The target is the divalent-cation tolerance protein CutA from Candidatus Woesearchaeota.

Target sequence: MQFVFLYVTSVSKKEAVKISTHLLKERLVACVNMFPLKSMYWWNEKICTKSEYAIILKTEKGAFPLIEKAIMKLHSYSVPCITKISVEPNKGYGNWLMEQLVGKLHK

Starting minibinder sequence: NSSNYSEEDLAILFNGFKKTIEELAAEGESPEYAIILFARVVRQLSEVGTKRAKRLVREGRRIVRRYSQ

A model of the two together, with the target as the first chain:
Amino acid sequence: MQFVFLYVTSVSKKEAVKISTHLLKERLVACVNMFPLKSMYWWNEKICTKSEYAIILKTEKGAFPLIEKAIMKLHSYSVPCITKISVEPNKGYGNWLMEQLVGKLHK
Amino acid sequence: NSSNYSEEDLAILFNGFKKTIEELAAEGESPEYAIILFARVVRQLSEVGTKRAKRLVREGRRIVRRYSQ
């Protein structure tokens, strides 16, 4: 299993929910976690602070190129953070993730 | 409002899941999960009917047969 978490930052909770809802409805992701965050970075030779919203999208590695395409269409930033993290979930959780991605095939 | 993928999007998924299958096989790991996702993409492509989609379906069925044994 090649599971990934996709770390995505967004300007707002509203945008984060919009992106997440779309990806869940398309069956491109199994699960989403969201949380507020503070970002710090250099801009114009000063350290700036920005309030943002983070999304962790839990999916299979092969879906990443289409997920990136979809996020680029929905995201307010011209250069959004979309970071792929390879993960090894515990077996039971990995099985649950797989079931969400393939839908409910087994009866 | 359904989960219908365009031919272009299906081709993106085809290539992504094909790569996952090949990488799992090269690592000696079971690609069974990735084959399930890939086969769904191949089935949706079989409903498109274009020359490109028909070519991808032929390749996709060969991949499923190869890695399901």

Nothing here rests on a binding measurement; every structure and every effect is predicted.

## Positions 8, 9, 13 and 23

We begin with E to P at position 8, D to S at position 9, L to F at position 13 and E to M at position 23. Following these changes, predicted binding is sharply reduced, and we keep the starting design.

All of them fall in the binder's first helix. Originally, E8 and D9 form salt bridges with the target's K69, L13 rests against its A63 and L66, and E23 engages its Q2 and K61. The variant has no reliable placement on the target. Lost charges, a bulkier side chain or a helix-disrupting proline could each contribute, and we cannot separate them.

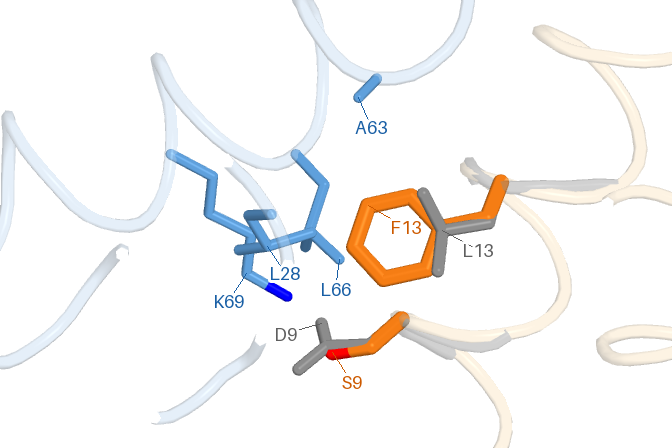
L to F at position 13 and D to S at position 9, overlaid on the earlier pose near target L28, A63, L66 and K69, with old side chains gray, new ones orange and target residues blue. Dashes in these pictures mark polar contacts in a single prediction; the text counts only contacts that most of the models share.

## Position 16

Introduced into this binder, G to H at position 16 is a major setback for predicted binding. The glycine, in the first helix, only grazes the target's G62, and with histidine no convincing complex emerges. Glycine has no side chain, so its light contact may mean there is little room here. We leave it in place.

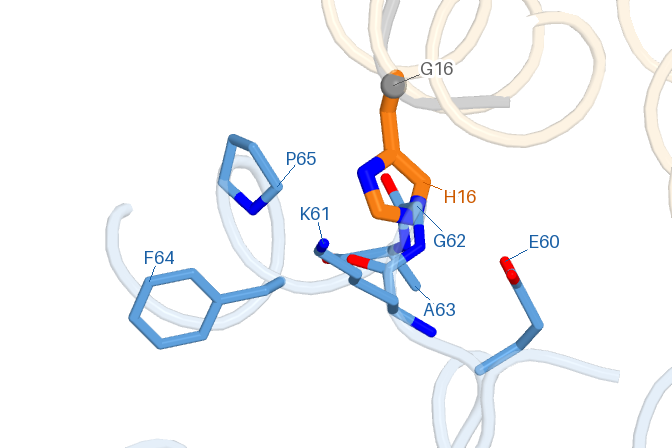
G to H at position 16, overlaid on the earlier pose beside target residues E60 to P65.

## Position 23

With E to Y at position 23, the complex is predicted to hold about as tightly as with the running best. The glutamate makes a hydrogen bond to the target's Q2 and a salt bridge to its K61. Tyrosine instead leans against Q2, while the binder's R40 gains a hydrogen bond to the backbone of target L101. The gains and losses appear to cancel, and we keep E23.

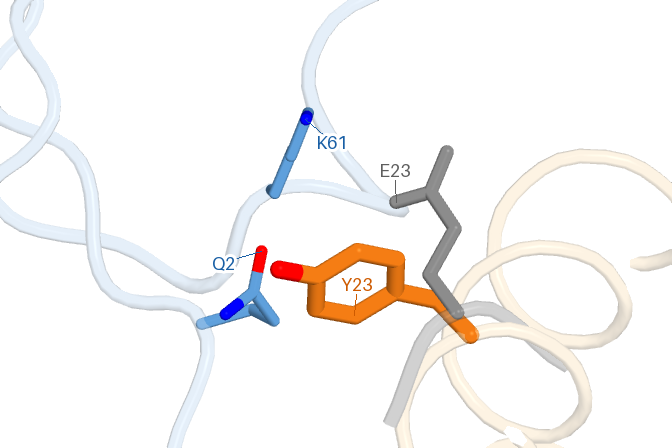
E to Y at position 23, with target Q2 and K61.

## Position 16 again

Next comes G to L at position 16, and it seems from the modelling that this variant binds far less strongly than the running best. Where glycine just brushes the target's G62, leucine leaves the binder without a dependable docking position. A greasy side chain fares like the polar histidine, which points to size as the problem. Glycine stays.

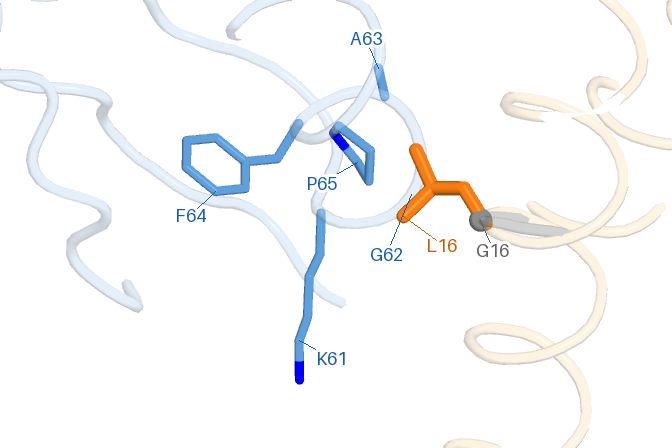
G to L at position 16, overlaid on the earlier pose beside target residues K61 to P65.

## Position 20

We check T to R at position 20 in silico, and it looks like an upgrade. In the first helix, threonine touches the target's Q2 and E60 and hydrogen-bonds to E60 and the backbone of G62. Arginine forms a salt bridge with E60 and lies along K61 and G62, although this brings its charge close to the like charge of K61.

The rest of the interface adjusts. The binder's Y33 gains a hydrogen bond to target N95, its I36 moves from target V102 to M98, and its E8 and E23 lose their salt bridges. The new charge pair may drive the gain, though these shifts could share in it. This variant becomes the running best.

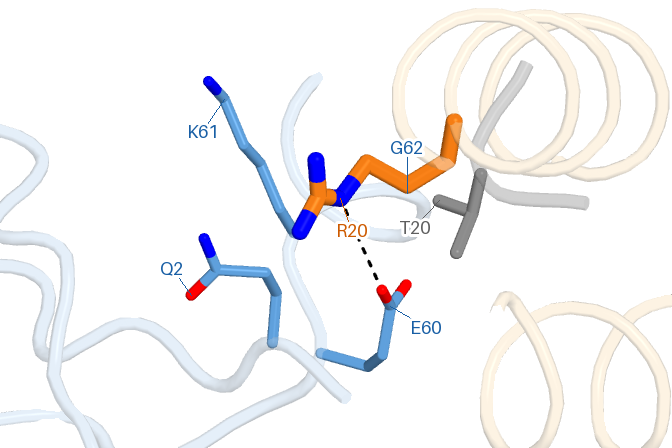
T to R at position 20, with target Q2, E60, K61 and G62.

## Position 17

The computed outcome of F to V at position 17 is a heavily destabilized complex. From the first helix, phenylalanine covers the target's E60, G62 and A63, and the valine variant finds no credible binding arrangement. Glycine and alanine offer a low surface that a broad ring can lie against. Valine is probably too short to cover it, and it also suits helices less well. We retain F17.

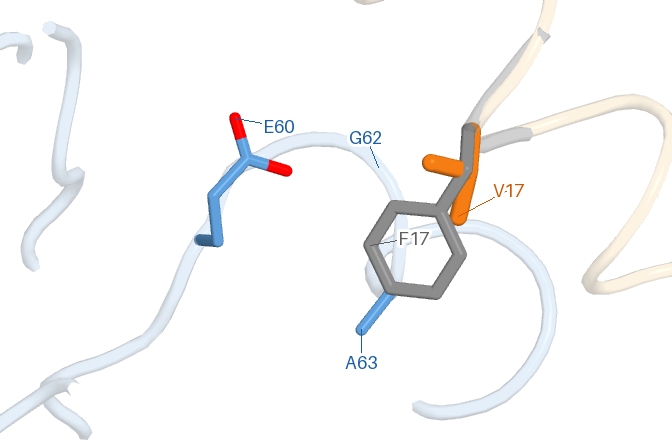
F to V at position 17, overlaid on the earlier pose near target E60, G62 and A63.

## Back to position 23

Following E to R at position 23, predicted binding drops steeply. In the running best, the glutamate has only marginal contact with the target's K61, yet with arginine the complex cannot be modelled with confidence. Since neutral tyrosine is tolerated here, the likely trouble is added positive charge near K61 and the binder's own R20. The change is dropped.

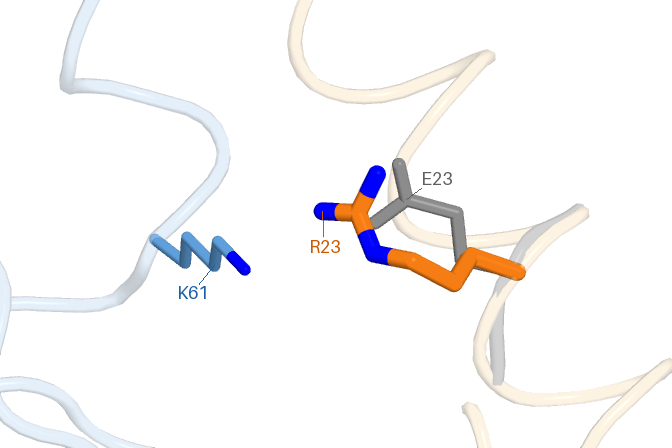
E to R at position 23, overlaid on the earlier pose beside target K61.

## Position 3

Introduced into this binder, S to A at position 3 is neutral for predicted binding. Serine sits in the binder's opening loop, skimming the target's K25 and E26. Alanine settles against E26, but such a small contact at the rim apparently adds little. We stay with serine.

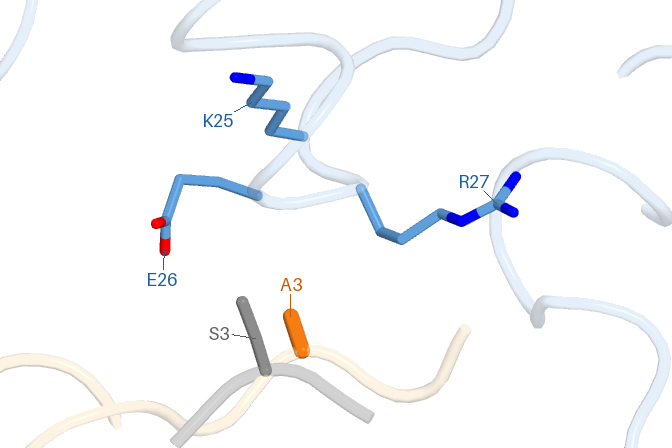
S to A at position 3, with target K25, E26 and R27.

## Position 13

With L to V at position 13, the complex is expected to be much less tight than with the running best. Leucine reaches from the first helix to the target's A63 and L66, while the valine variant has no trustworthy fit. Both side chains are hydrophobic, so the difference presumably lies in leucine's longer reach or its greater comfort in a helix. L13 remains.

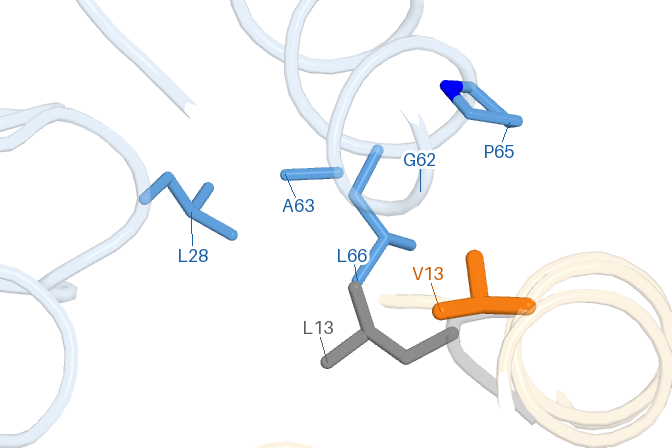
L to V at position 13, with target L28, G62, A63, P65 and L66.

## Returning to position 16

Now take G to F at position 16. This variant seems, by prediction, to bind much more weakly than the running best. Glycine lightly touches the target's G62 and P65, and phenylalanine yields no well-defined complex. As with histidine and leucine, the simplest reading is that the side chain holds the helix away from the target. We keep glycine.

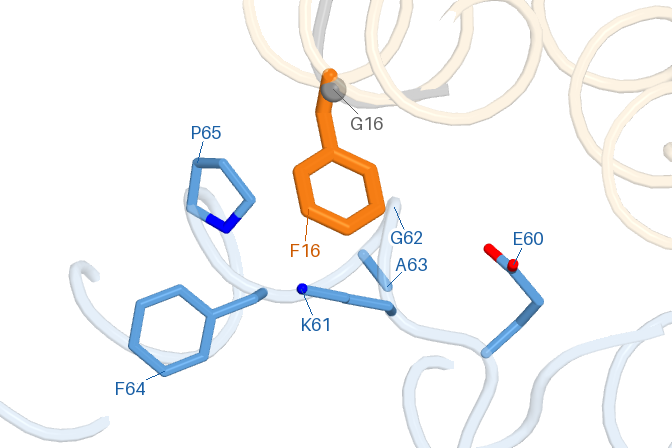
G to F at position 16, overlaid on the earlier pose beside target residues E60 to P65.

## Positions 5, 20, 33 and 36

This variant combines Y to L at position 5, R to E at position 20, Y to K at position 33 and I to V at position 36. Checked in silico, it looks like an upgrade, and the whole set is carried forward.

In the opening loop, L5 gives up tyrosine's hydrogen bond to the backbone of target E26 and its contact with L28, but rests against E26 and L66. E20 trades arginine's salt bridge for hydrogen bonds to the target backbone at Q2 and G62, despite sitting near the negative E60. In the second helix, K33 keeps tyrosine's contacts with target M98 and N95 and touches M1 in place of F3. V36 meets M98, as isoleucine does.

Elsewhere, the binder's E23 recovers its salt bridge to target K61, I12 reaches target K69 and L37 reaches target V102, while F17 loses target A63. No single change can take the credit, but a salt bridge from position 20 is evidently dispensable.

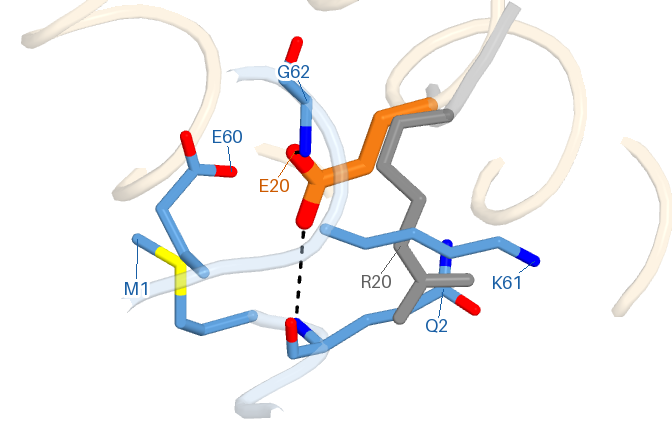
R to E at position 20, with target M1, Q2, E60, K61 and G62.

## Another look at position 23

The predicted outcome of E to K at position 23 is a severely destabilized complex. Here the glutamate hydrogen-bonds to the target's Q2 and pairs with its K61, and the lysine variant has no reliable placement. The binder no longer carries R20, so repulsion from target K61 is the likelier explanation for both lysine and arginine. We keep E23.

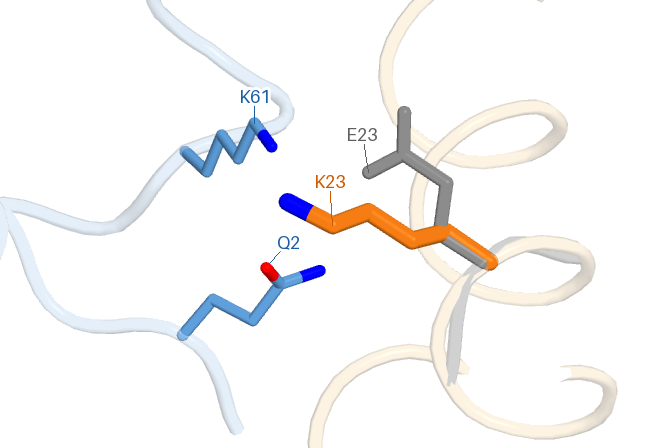
E to K at position 23, overlaid on the earlier pose near target Q2 and K61.

## Position 8

Following E to Y at position 8, computed binding is greatly reduced. The glutamate, early in the first helix, forms a salt bridge with the target's K69, and with tyrosine no convincing complex appears. Losing the negative charge may matter, but this bridge comes and goes among well-predicted designs, so it does not fully explain the drop. E8 stays.

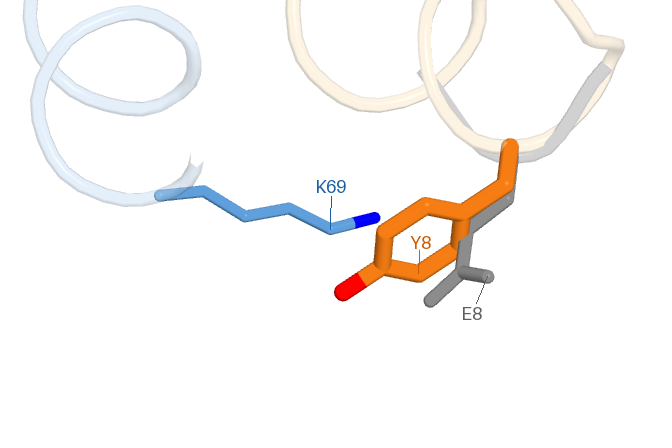
E to Y at position 8, overlaid on the earlier pose beside target K69.

## Position 33

Introduced into this binder, K to Y at position 33 is an improvement for predicted binding. Lysine touches the target's M1 and M98 and hydrogen-bonds to its N95. The restored tyrosine lies against Q2, F3 and M98, and the binder's backbone at both Y33 and S30 now hydrogen-bonds to Q2.

Meanwhile, the binder's F17 shifts from target E60 to A63, and its E20 turns from target Q2 toward K61. The ring plausibly fills this site better and seats the start of the second helix against Q2. It also suggests that the earlier combination gains in spite of its lysine. This is our new running best.

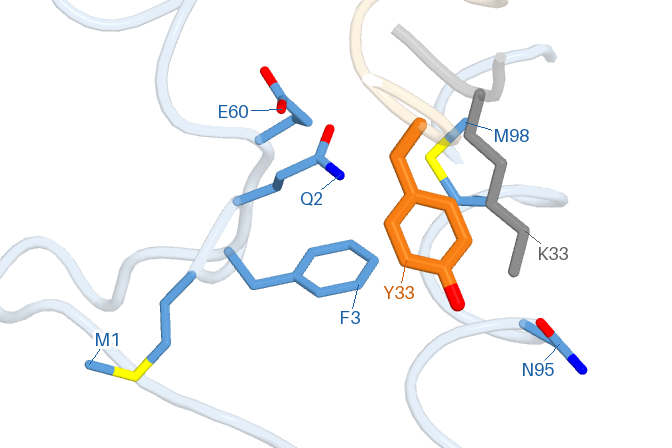
K to Y at position 33, with target M1, Q2, F3, E60, N95 and M98.

## Positions 4, 8, 29 and 33

Here we have N to V at position 4, E to I at position 8, E to M at position 29 and Y to F at position 33. The resulting complex is predicted to be far less tight than with the running best, and none of these changes is kept.

The binder's loop residues N4 and E29 only graze target E26 and M1, respectively, and E8 now just skims target K69. Y33 is closely engaged with target Q2, F3 and M98. Every change removes a polar group, and the variant has no dependable docking position, but we cannot assign the loss to any one of them.

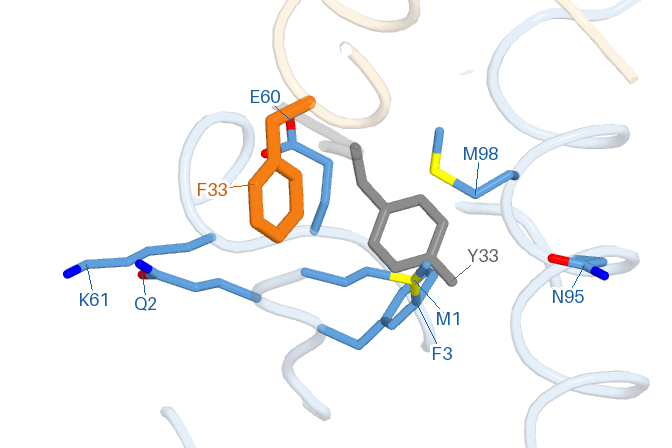
Y to F at position 33, with target residues including Q2, F3 and M98.

## Revisiting position 20

With E to I at position 20, the modelling suggests a variant that binds far less strongly than the running best. Glutamate lies against the target's K61 and hydrogen-bonds to the backbone of G62. Isoleucine removes the like-charge encounter with target E60, yet gives no credible complex. Threonine, arginine and glutamate all make polar contacts here, so the site probably needs a side chain capable of them. We retain E20.

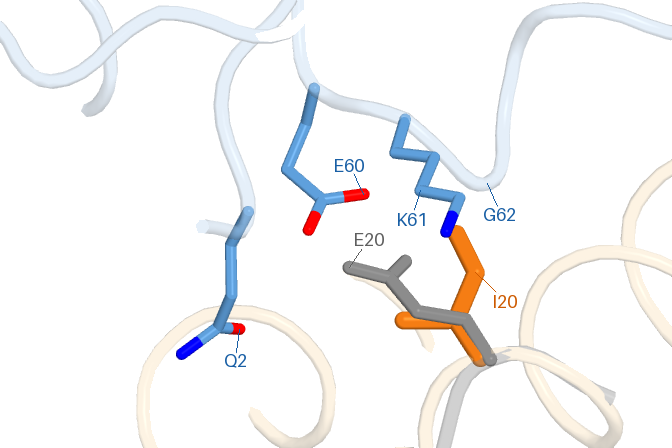
E to I at position 20, overlaid on the earlier pose near target Q2, E60, K61 and G62.

## Position 33 on its own

We check Y to F at position 33 alone in silico, and it looks like a substantial downgrade. Phenylalanine keeps the target's M98 but exchanges Q2 and F3 for M1. The binder's backbone hydrogen bonds to Q2, from S30, position 33 and A34, all disappear. Its E20 moves from target K61 to Q2, and its L37 picks up target V102.

Only a hydroxyl is removed, so that group may help position the ring and the nearby backbone, although the contacts do not show how. This change could by itself account for the loss in the combination that includes it. Tyrosine stays.

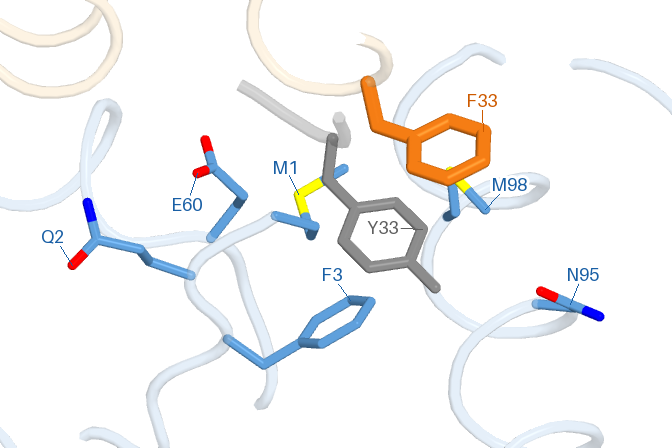
Y to F at position 33, with target M1, Q2, F3, E60, N95 and M98.

## Position 37

The computed outcome of L to M at position 37 is a strongly destabilized complex. From the second helix, leucine contacts the target's E60, M98 and L101. Methionine holds only L101, while the binder's F17 picks up E60. Leucine's branched end probably fills this space better than a slender, flexible chain, and we keep it.

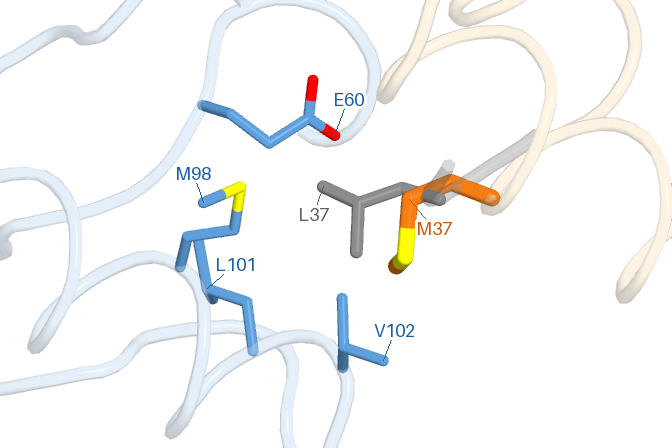
L to M at position 37, with target E60, M98, L101 and V102.

## Position 36

Following V to E at position 36, predicted binding falls a long way. Valine rests against the target's M98, whereas glutamate moves to V102, which the binder's L37 now also touches. The backbone hydrogen bonds from binder S30 and Y33 to target Q2 are lost, as is the contact between binder E20 and target K61. A charge on this hydrophobic patch likely unsettles the second helix, and valine stays.

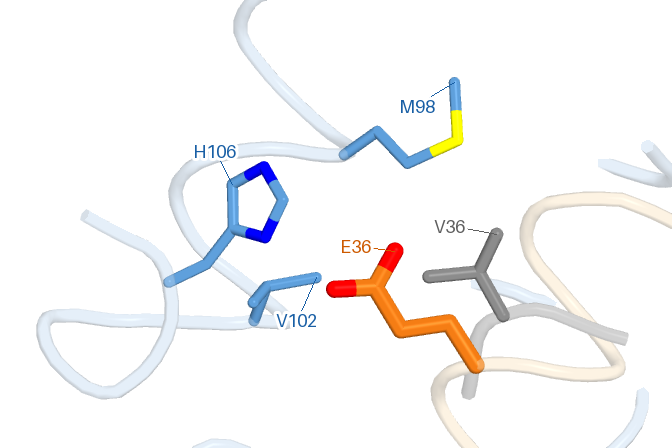
V to E at position 36, with target M98, V102 and H106.

## What this target wants

The overall best is the variant made by K to Y at position 33. It is predicted to bind far better than the start, with a confidently modelled interface. Its net changes are Y to L at position 5, T to E at position 20 and I to V at position 36.

Final sequence: NSSNLSEEDLAILFNGFKKEIEELAAEGESPEYAIVLFARVVRQLSEVGTKRAKRLVREGRRIVRRYSQ

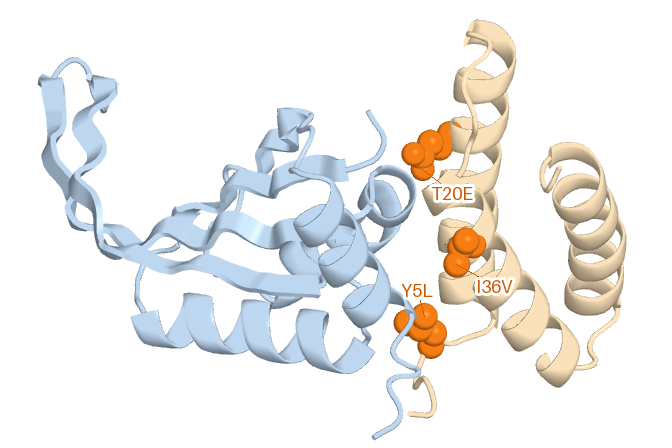
The whole final complex, with the target pale blue, the binder pale orange and side chains that differ from the start as orange spheres.

Along the binder's first helix, the predictions favor a close hydrophobic fit to the target's G62 to L66 stretch: leucine at position 13, phenylalanine at 17 and glycine at 16, with L5 and I12 adding contacts to target L66. Around this core they favor a polar side chain at position 20 and acidic ones at 8 and 9, near target K69. Position 23, facing target K61, suits glutamate and tolerates tyrosine.

On the second helix, they favor tyrosine at position 33, with the nearby backbone hydrogen-bonded to target Q2. They also favor branched hydrophobic side chains at 36 and 37 against target M98 and L101, while the binder's R40, never varied, holds the backbone of target V102.

The predictions argue against bulk at binder position 16, shortening 13 or 17 to valine, positive charge at 23, and negative charge at 36. They also disfavor tyrosine at 8, isoleucine at 20, and even the conservative swaps to phenylalanine at 33 and methionine at 37.